Q: The target is integration host factor subunit beta from a Planctomycetota bacterium, with the sequence MSESNSLTVTKRDLVQRISDSTGQTKVLVRDIVQKFLDEVSNELIRGNRLEFRKFGVFEVRARPGRIAQNPKTLEKVQVPPKRVVKFKVGNVLKKRVESGVLEAPKETPLTSAPPPAHPGNSDGIPGF
The starting design is a 64-residue minibinder: SDEERERRARAAIALAREVAKKNPAARRMYNDGEEIGEKHGENGRKFAFLIYSEYYEFFLSLLQ

Computed backbone of the complex, before any changes:
Amino acid sequence: MSESNSLTVTKRDLVQRISDSTGQTKVLVRDIVQKFLDEVSNELIRGNRLEFRKFGVFEVRARPGRIAQNPKTLEKVQVPPKRVVKFKVGNVLKKRVESGVLEAPKETPLTSAPPPAHPGNSDGIPGF
Amino acid sequence: SDEERERRARAAIALAREVAKKNPAARRMYNDGEEIGEKHGENGRKFAFLIYSEYYEFFLSLLQ
Repeated sequence: MSESNSLTVTKRDLVQRISDSTGQTKVLVRDIVQKFLDEVSNELIRGNRLEFRKFGVFEVRARPGRIAQNPKTLEKVQVPPKRVVKFKVGNVLKKRVESGVLEAPKETPLTSAPPPAHPGNSDGIPGF
Repeated sequence: SDEERERRARAAIALAREVAKKNPAARRMYNDGEEIGEKHGENGRKFAFLIYSEYYEFFLSLLQ
């Protein structure tokens, strides 16, 4: 029944992955992720530029107005100017994408011990 | 260690609070971390501020 796009990754998928890798609950991770996305959106709505180191830059630009033609009626229509969001990929990310190689990040997690693999088993709590 | 993780969390919160005095976007993120703490407790608060401290660096460019 679902669409067969196995390469589509959703916010829910990322929340689950972060929850698994950090040992934090999905509810906590979801709230943090949502607040982050809301702040990104709000800064763009304010017209501000967002620079993510080693990732890229989001900014808002004005697209000028233009005259277009309705393809069904052939009537010319004034299209007003609008604000658009642009993303400029940073050089680091651009090169990583071109290579196609997933690079392991630094091994300095900031939060919890590794997630337990099997909560009902022994093991899996080395941490410190 | 547990003590080192606690120190990092306290440092992250202190940094966020200081930058929030100078930067409205940083203030909004600081408030977001406080809201997380109200809903999820101190563990959630520490986690939020540790995560937000990583993103805080990108808001520093807004101070320039």
Where do they meet?

A: The binder's second and third helices lie against a largely helical target surface. It includes hydrophobic Leu28, Ile32 and Phe36 and charged Asp31, Lys35, Glu39 and Glu43, with strand residues Leu50 to Phe52 alongside. Every structure here, like every gain, loss or tie, is computed rather than measured. All mutations are in the binder, and the starting design is the initial baseline.

Q: Ser1 makes no steady contact, while Phe47, on helix 3, packs against target Thr22, Gln24, Leu28 and Ile32. Are Ser1Lys and Phe47Leu predicted to hurt binding?

A: Yes, badly. No reliable pose emerges. Leucine may be too small to replace the ring, though both mutations could contribute.

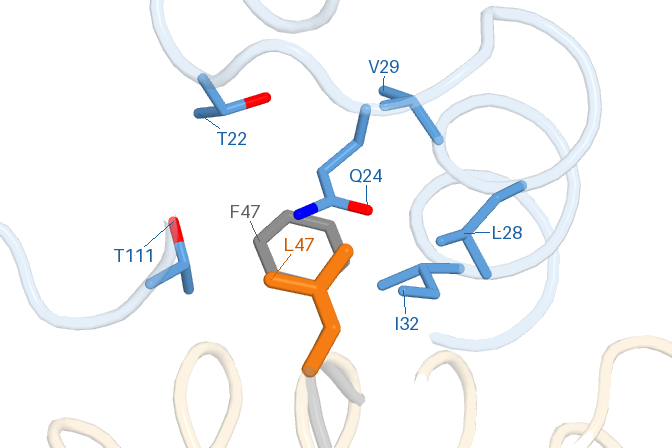
Phe47Leu overlaid on the earlier pose near target Thr22, Gln24, Leu28 and Ile32, with the old side chain gray, the new one orange and target residues blue. Throughout, dashed lines are the polar contacts of just the one model drawn; the text goes by what most predictions agree on, which may be fewer bonds.

Q: Gly44 grazes target Leu28, and Phe59 rests on target Leu50. Which way does predicted affinity move with Gly44Tyr and Phe59Glu?

A: Sharply downward, with no convincing placement. Tyrosine may not fit where glycine sat, and glutamate makes a poor partner for leucine.

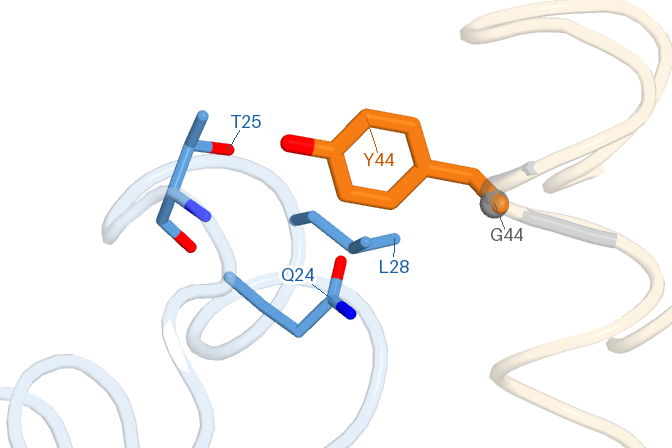
Gly44Tyr overlaid on the earlier pose near target Gln24, Thr25 and Leu28.

Q: His40, on helix 2, touches target Val27 and Leu28 and hydrogen-bonds to Asp31. Phe58 lies against target Glu51 and Phe52. How does the His40Tyr, Phe58Val mutant compare?

A: It is predicted to bind more tightly and becomes the baseline. Tyr40 keeps histidine's contacts and also packs against Asp31, while Val58 only brushes target Glu51 and Arg53. The larger, still polar ring plausibly helps, but neither mutation is tested alone.

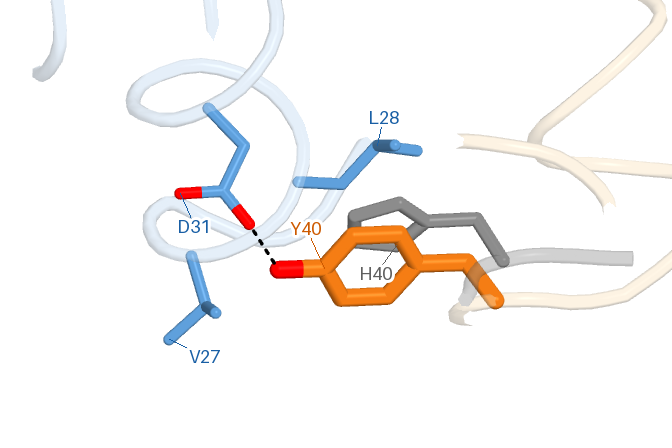
His40Tyr beside target Val27, Leu28 and Asp31.

Q: Ala12 has no lasting contact. Arg28 forms salt bridges with target Glu39 and Glu43, close to Arg46. Would Ala12Asn with Arg28Trp cost affinity?

A: Yes, predicted binding suffers greatly, and the pose becomes uncertain. Tryptophan cannot replace the salt bridges, and asparagine may destabilize helix 1.

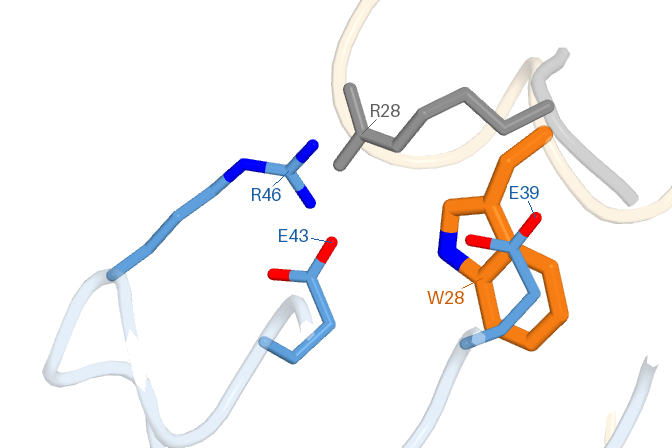
Arg28Trp with target Glu39, Glu43 and Arg46.

Q: Arg5 touches target Leu110, Ala48 touches target Ile32, and Phe47 now reaches target Val29 too. Where do Arg5Lys, Phe47Ile and Ala48Thr take affinity?

A: Far lower in the prediction, leaving no dependable pose. Adjacent beta-branched residues may strain helix 3 and fit poorly around Ile32.

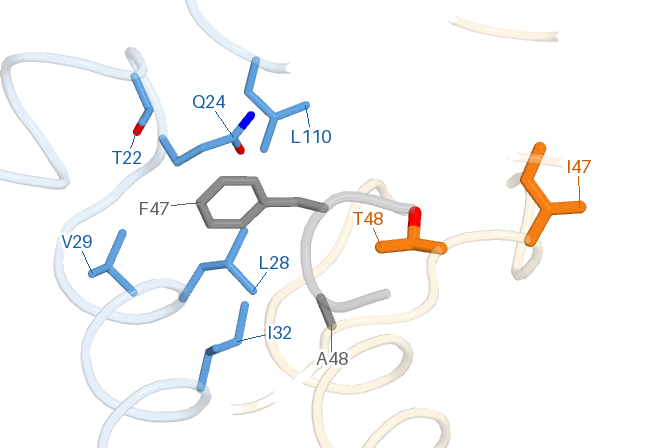
Phe47Ile and Ala48Thr overlaid on the earlier pose near target Leu28, Val29 and Ile32.

Q: Met29 leans on target Glu39, and Phe47 spans the patch from target Thr22 to Ile32. How does Met29Leu with Phe47Val compare with the baseline?

A: Its modelled binding is much weaker. The binder shifts, Leu29 skims target Phe36 and Glu39, and Val47 retains only Gln24. Valine seems too short to cover that patch.

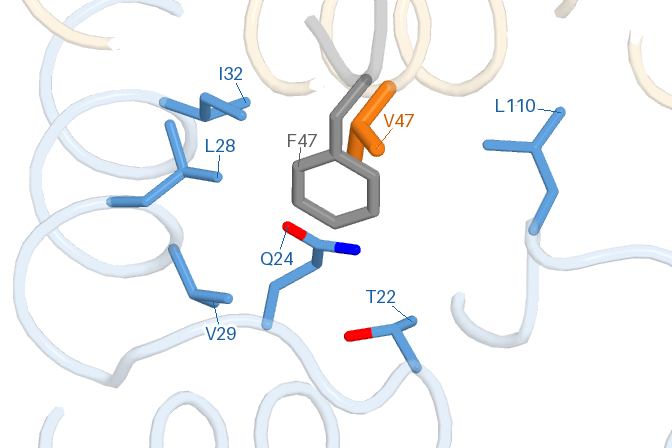
Phe47Val with target Thr22, Gln24, Leu28, Val29 and Ile32.

Q: Met29Asp and Ala48Leu replace residues touching target Glu39 and Ile32, respectively. Do they harm binding?

A: Yes, severely, according to the prediction, which yields no trustworthy pose. Aspartate may repel Glu39, and leucine may crowd Ile32.

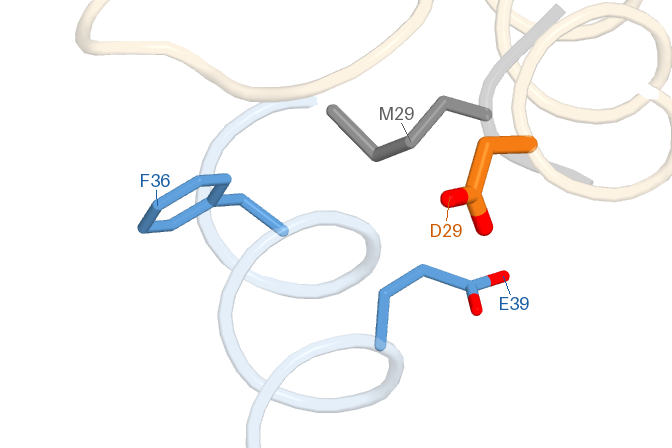
Met29Asp overlaid on the earlier pose near target Phe36 and Glu39.

Q: Arg7 has no steady target partner, whereas Phe47 has its broad patch. Which direction does affinity move with Arg7Glu and Phe47Leu?

A: The estimate goes down. The pose shifts, Glu7 stays out of contact, and Leu47 keeps target Gln24 and Ile32 but loses Thr22, Leu28 and Val29. That reduced coverage is the likelier cause.

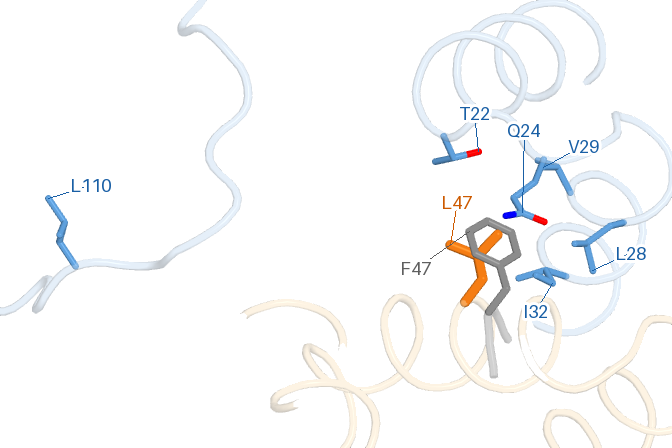
Phe47Leu with target Thr22, Gln24, Leu28, Val29 and Ile32.

Q: Leu50 touches target Leu110. Tyr52 packs against target Ile32 and Phe36 and hydrogen-bonds to Ile32's backbone. Glu54 has no stable contact. Describe the mutant with Leu50Gln, Tyr52Phe and Glu54Ile.

A: It is expected to bind about as well as the baseline, which stays. In a shifted pose, Gln50 loses contact, Phe52 keeps its packing without the hydrogen bond, and binder Tyr55 leaves target Phe52. Ile54 gains target Phe52 and Leu110, perhaps compensating.

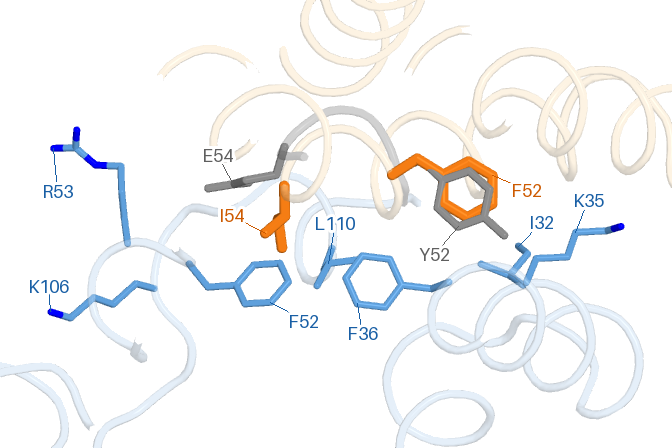
Tyr52Phe and Glu54Ile with target Ile32, Phe36, Phe52 and Leu110.

Q: Tyr40 covers target Val27, Leu28 and Asp31, next to Phe47's patch. Is Tyr40Ala with Phe47Ile harmful?

A: Yes, computed binding drops steeply, and no credible pose remains. Losing both rings probably strips the packing around target Leu28, along with the hydrogen bond to Asp31.

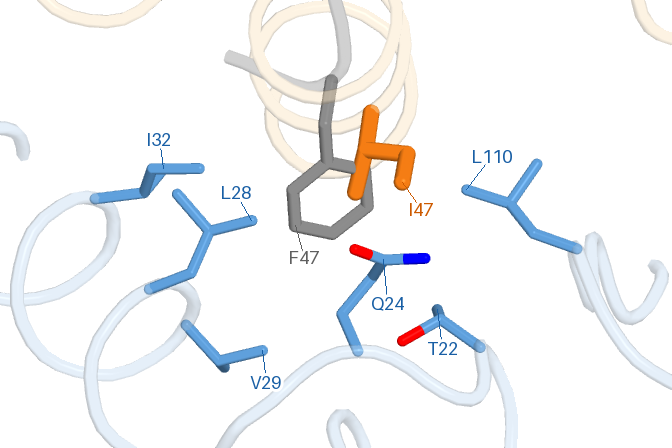
Phe47Ile with target Thr22, Gln24, Leu28, Val29 and Ile32.

Q: Arg8 grazes target Glu107, and Tyr55 lies against target Phe36 and Phe52. Which way do Arg8Glu and Tyr55Phe move affinity?

A: Downward, as modelled. Glu8 makes no steady contact, and Phe55 keeps only Phe36. Reduced aromatic packing or a negative charge near Glu107 could be responsible.

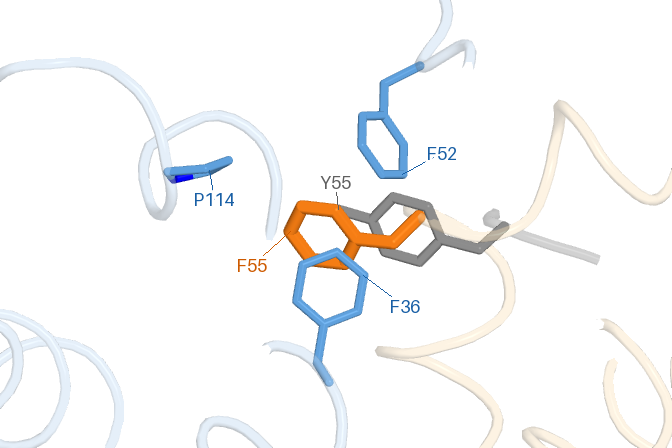
Tyr55Phe with target Phe36 and Phe52.

Q: Asp32 sits against target Lys35 and the like-charged Glu39. Ile51 touches target Ile32, and Phe59 now lacks a steady partner. How does the Asp32Ala, Ile51Met, Phe59Tyr mutant bind?

A: More tightly, by prediction, so all three mutations enter the baseline. Ala32 keeps the packing without the repulsion, flexible Met51 reaches target Ile18 as well as Ile32, and Tyr59 stays out of contact. Charge relief and extra hydrophobic contact are both plausible causes.

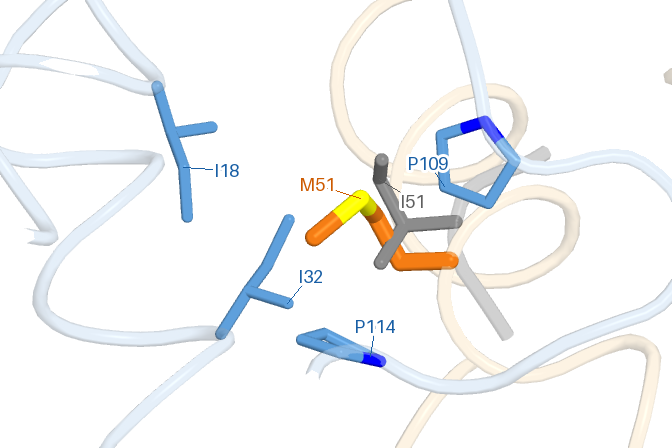
Ile51Met with target Ile18 and Ile32.

Q: Arg8 now brushes target Thr108 and Leu110, and Ala48 still meets target Ile32. Do Arg8Lys and Ala48Met hurt?

A: Yes, the predicted loss is large. Lys8 loses contact, and Met48 still touches Ile32, but the binder moves. Its Tyr55 leaves target Phe52, and Glu57 replaces Val58 against target Arg53. Methionine's bulk may force that shift.

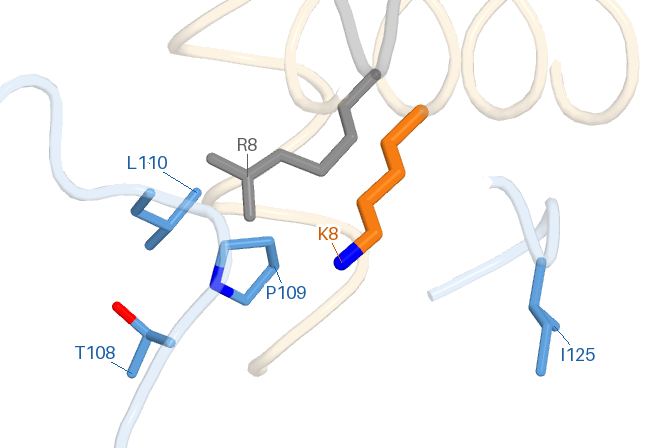
Arg8Lys near target Thr108, Pro109 and Leu110.

Q: Arg8 skims that same target loop, Glu57 grazes target Arg53, and Val58 packs against it. Where does affinity go with Arg8Leu, Glu57Ser and Val58Phe?

A: Essentially nowhere in the prediction, so the baseline stands. Leu8 meets target Pro109, Ser57 hydrogen-bonds to Arg53, and Phe58 rests on target Glu51. These peripheral contacts seem fairly interchangeable.

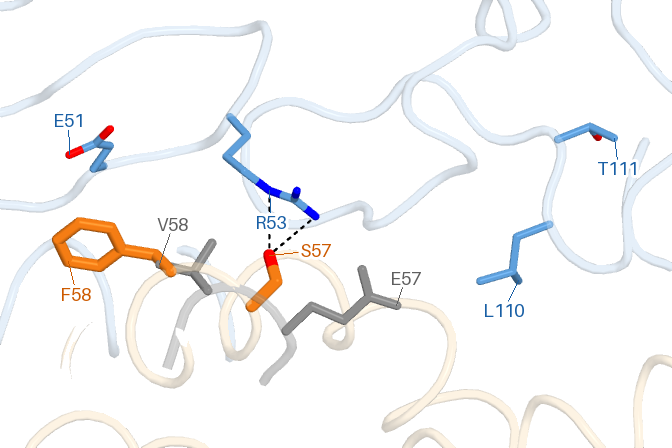
Val58Phe and Glu57Ser with target Glu51 and Arg53.

Q: Met29 now packs against target Phe36 and Glu39, while Glu54 lightly touches target Arg53. Describe binding with Met29Glu and Glu54Gln.

A: It is predicted to be far weaker. The pose shifts, and neither new residue holds a contact. Glutamate at 29 probably sacrifices hydrophobic packing while repelling Glu39, though Gln54 may contribute.

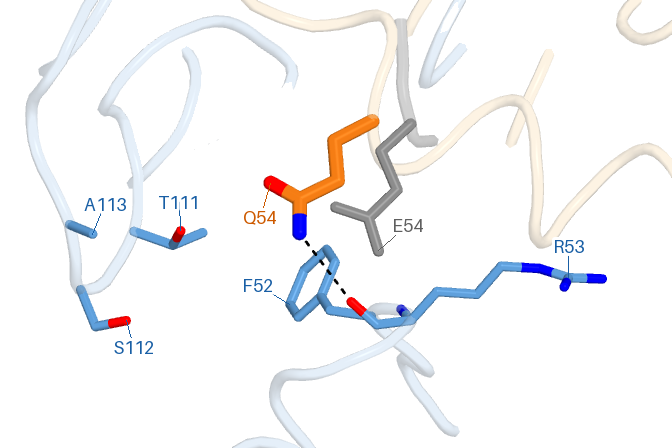
Glu54Gln near target Phe52 and Arg53.

Q: Neither Tyr56 nor Leu62, on helix 3, steadily touches the target. Do Tyr56Phe and Leu62Gln weaken binding?

A: No, predicted binding improves, and both are kept. Neither new residue makes steady contact. Binder Glu35 gains packing against target Lys35, but the contacts don't really explain the improvement.

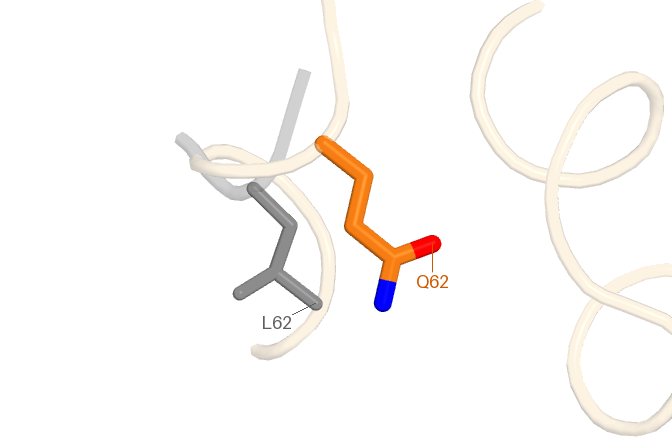
Leu62Gln, with no target residue close enough to be drawn.

Q: Which design comes out best overall?

A: That mutant, which combines Asp32Ala, His40Tyr, Ile51Met, Tyr56Phe, Phe58Val, Phe59Tyr and Leu62Gln. It has a confidently modelled interface and is predicted to bind far better than the start. Its sequence is SDEERERRARAAIALAREVAKKNPAARRMYNAGEEIGEKYGENGRKFAFLMYSEYFEVYLSQLQ

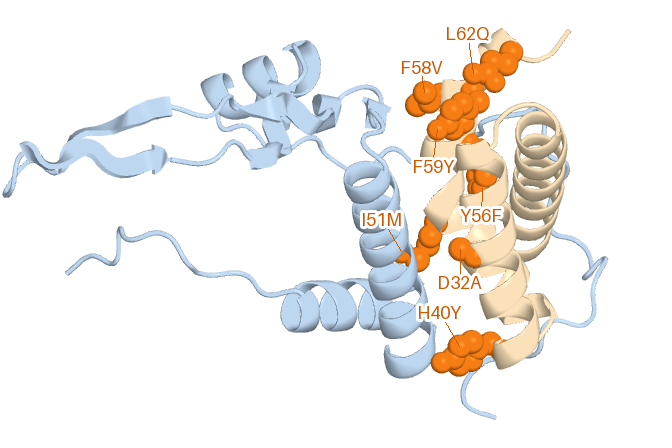
The final complex, with the target pale blue, the binder pale orange and side chains that differ from the start as orange spheres.

Q: What does this target want from a binder?

A: The predictions favor a hydrophobic center on helix 3: phenylalanine at 47 across target Leu28 and Ile32, little bulk at 44 and 48, methionine at 51 reaching target Ile18, and aromatic rings at 52 and 55 against target Phe36. On helix 2, they favor tyrosine at 40 bonding to target Asp31, methionine at 29 and uncharged alanine at 32. The binder's salt bridges match the surrounding charges: Arg28 with target Glu43, Glu35 with target Lys35, and Lys39 with target Asp31. Positions 57 and 58 look more forgiving.

Because mutations always come in groups, each preference is an inference. The predictions argue against smaller aliphatic residues at 47, enlarging 44 or 48, removing the positive charge at 28, and placing acidic side chains beside target Glu39.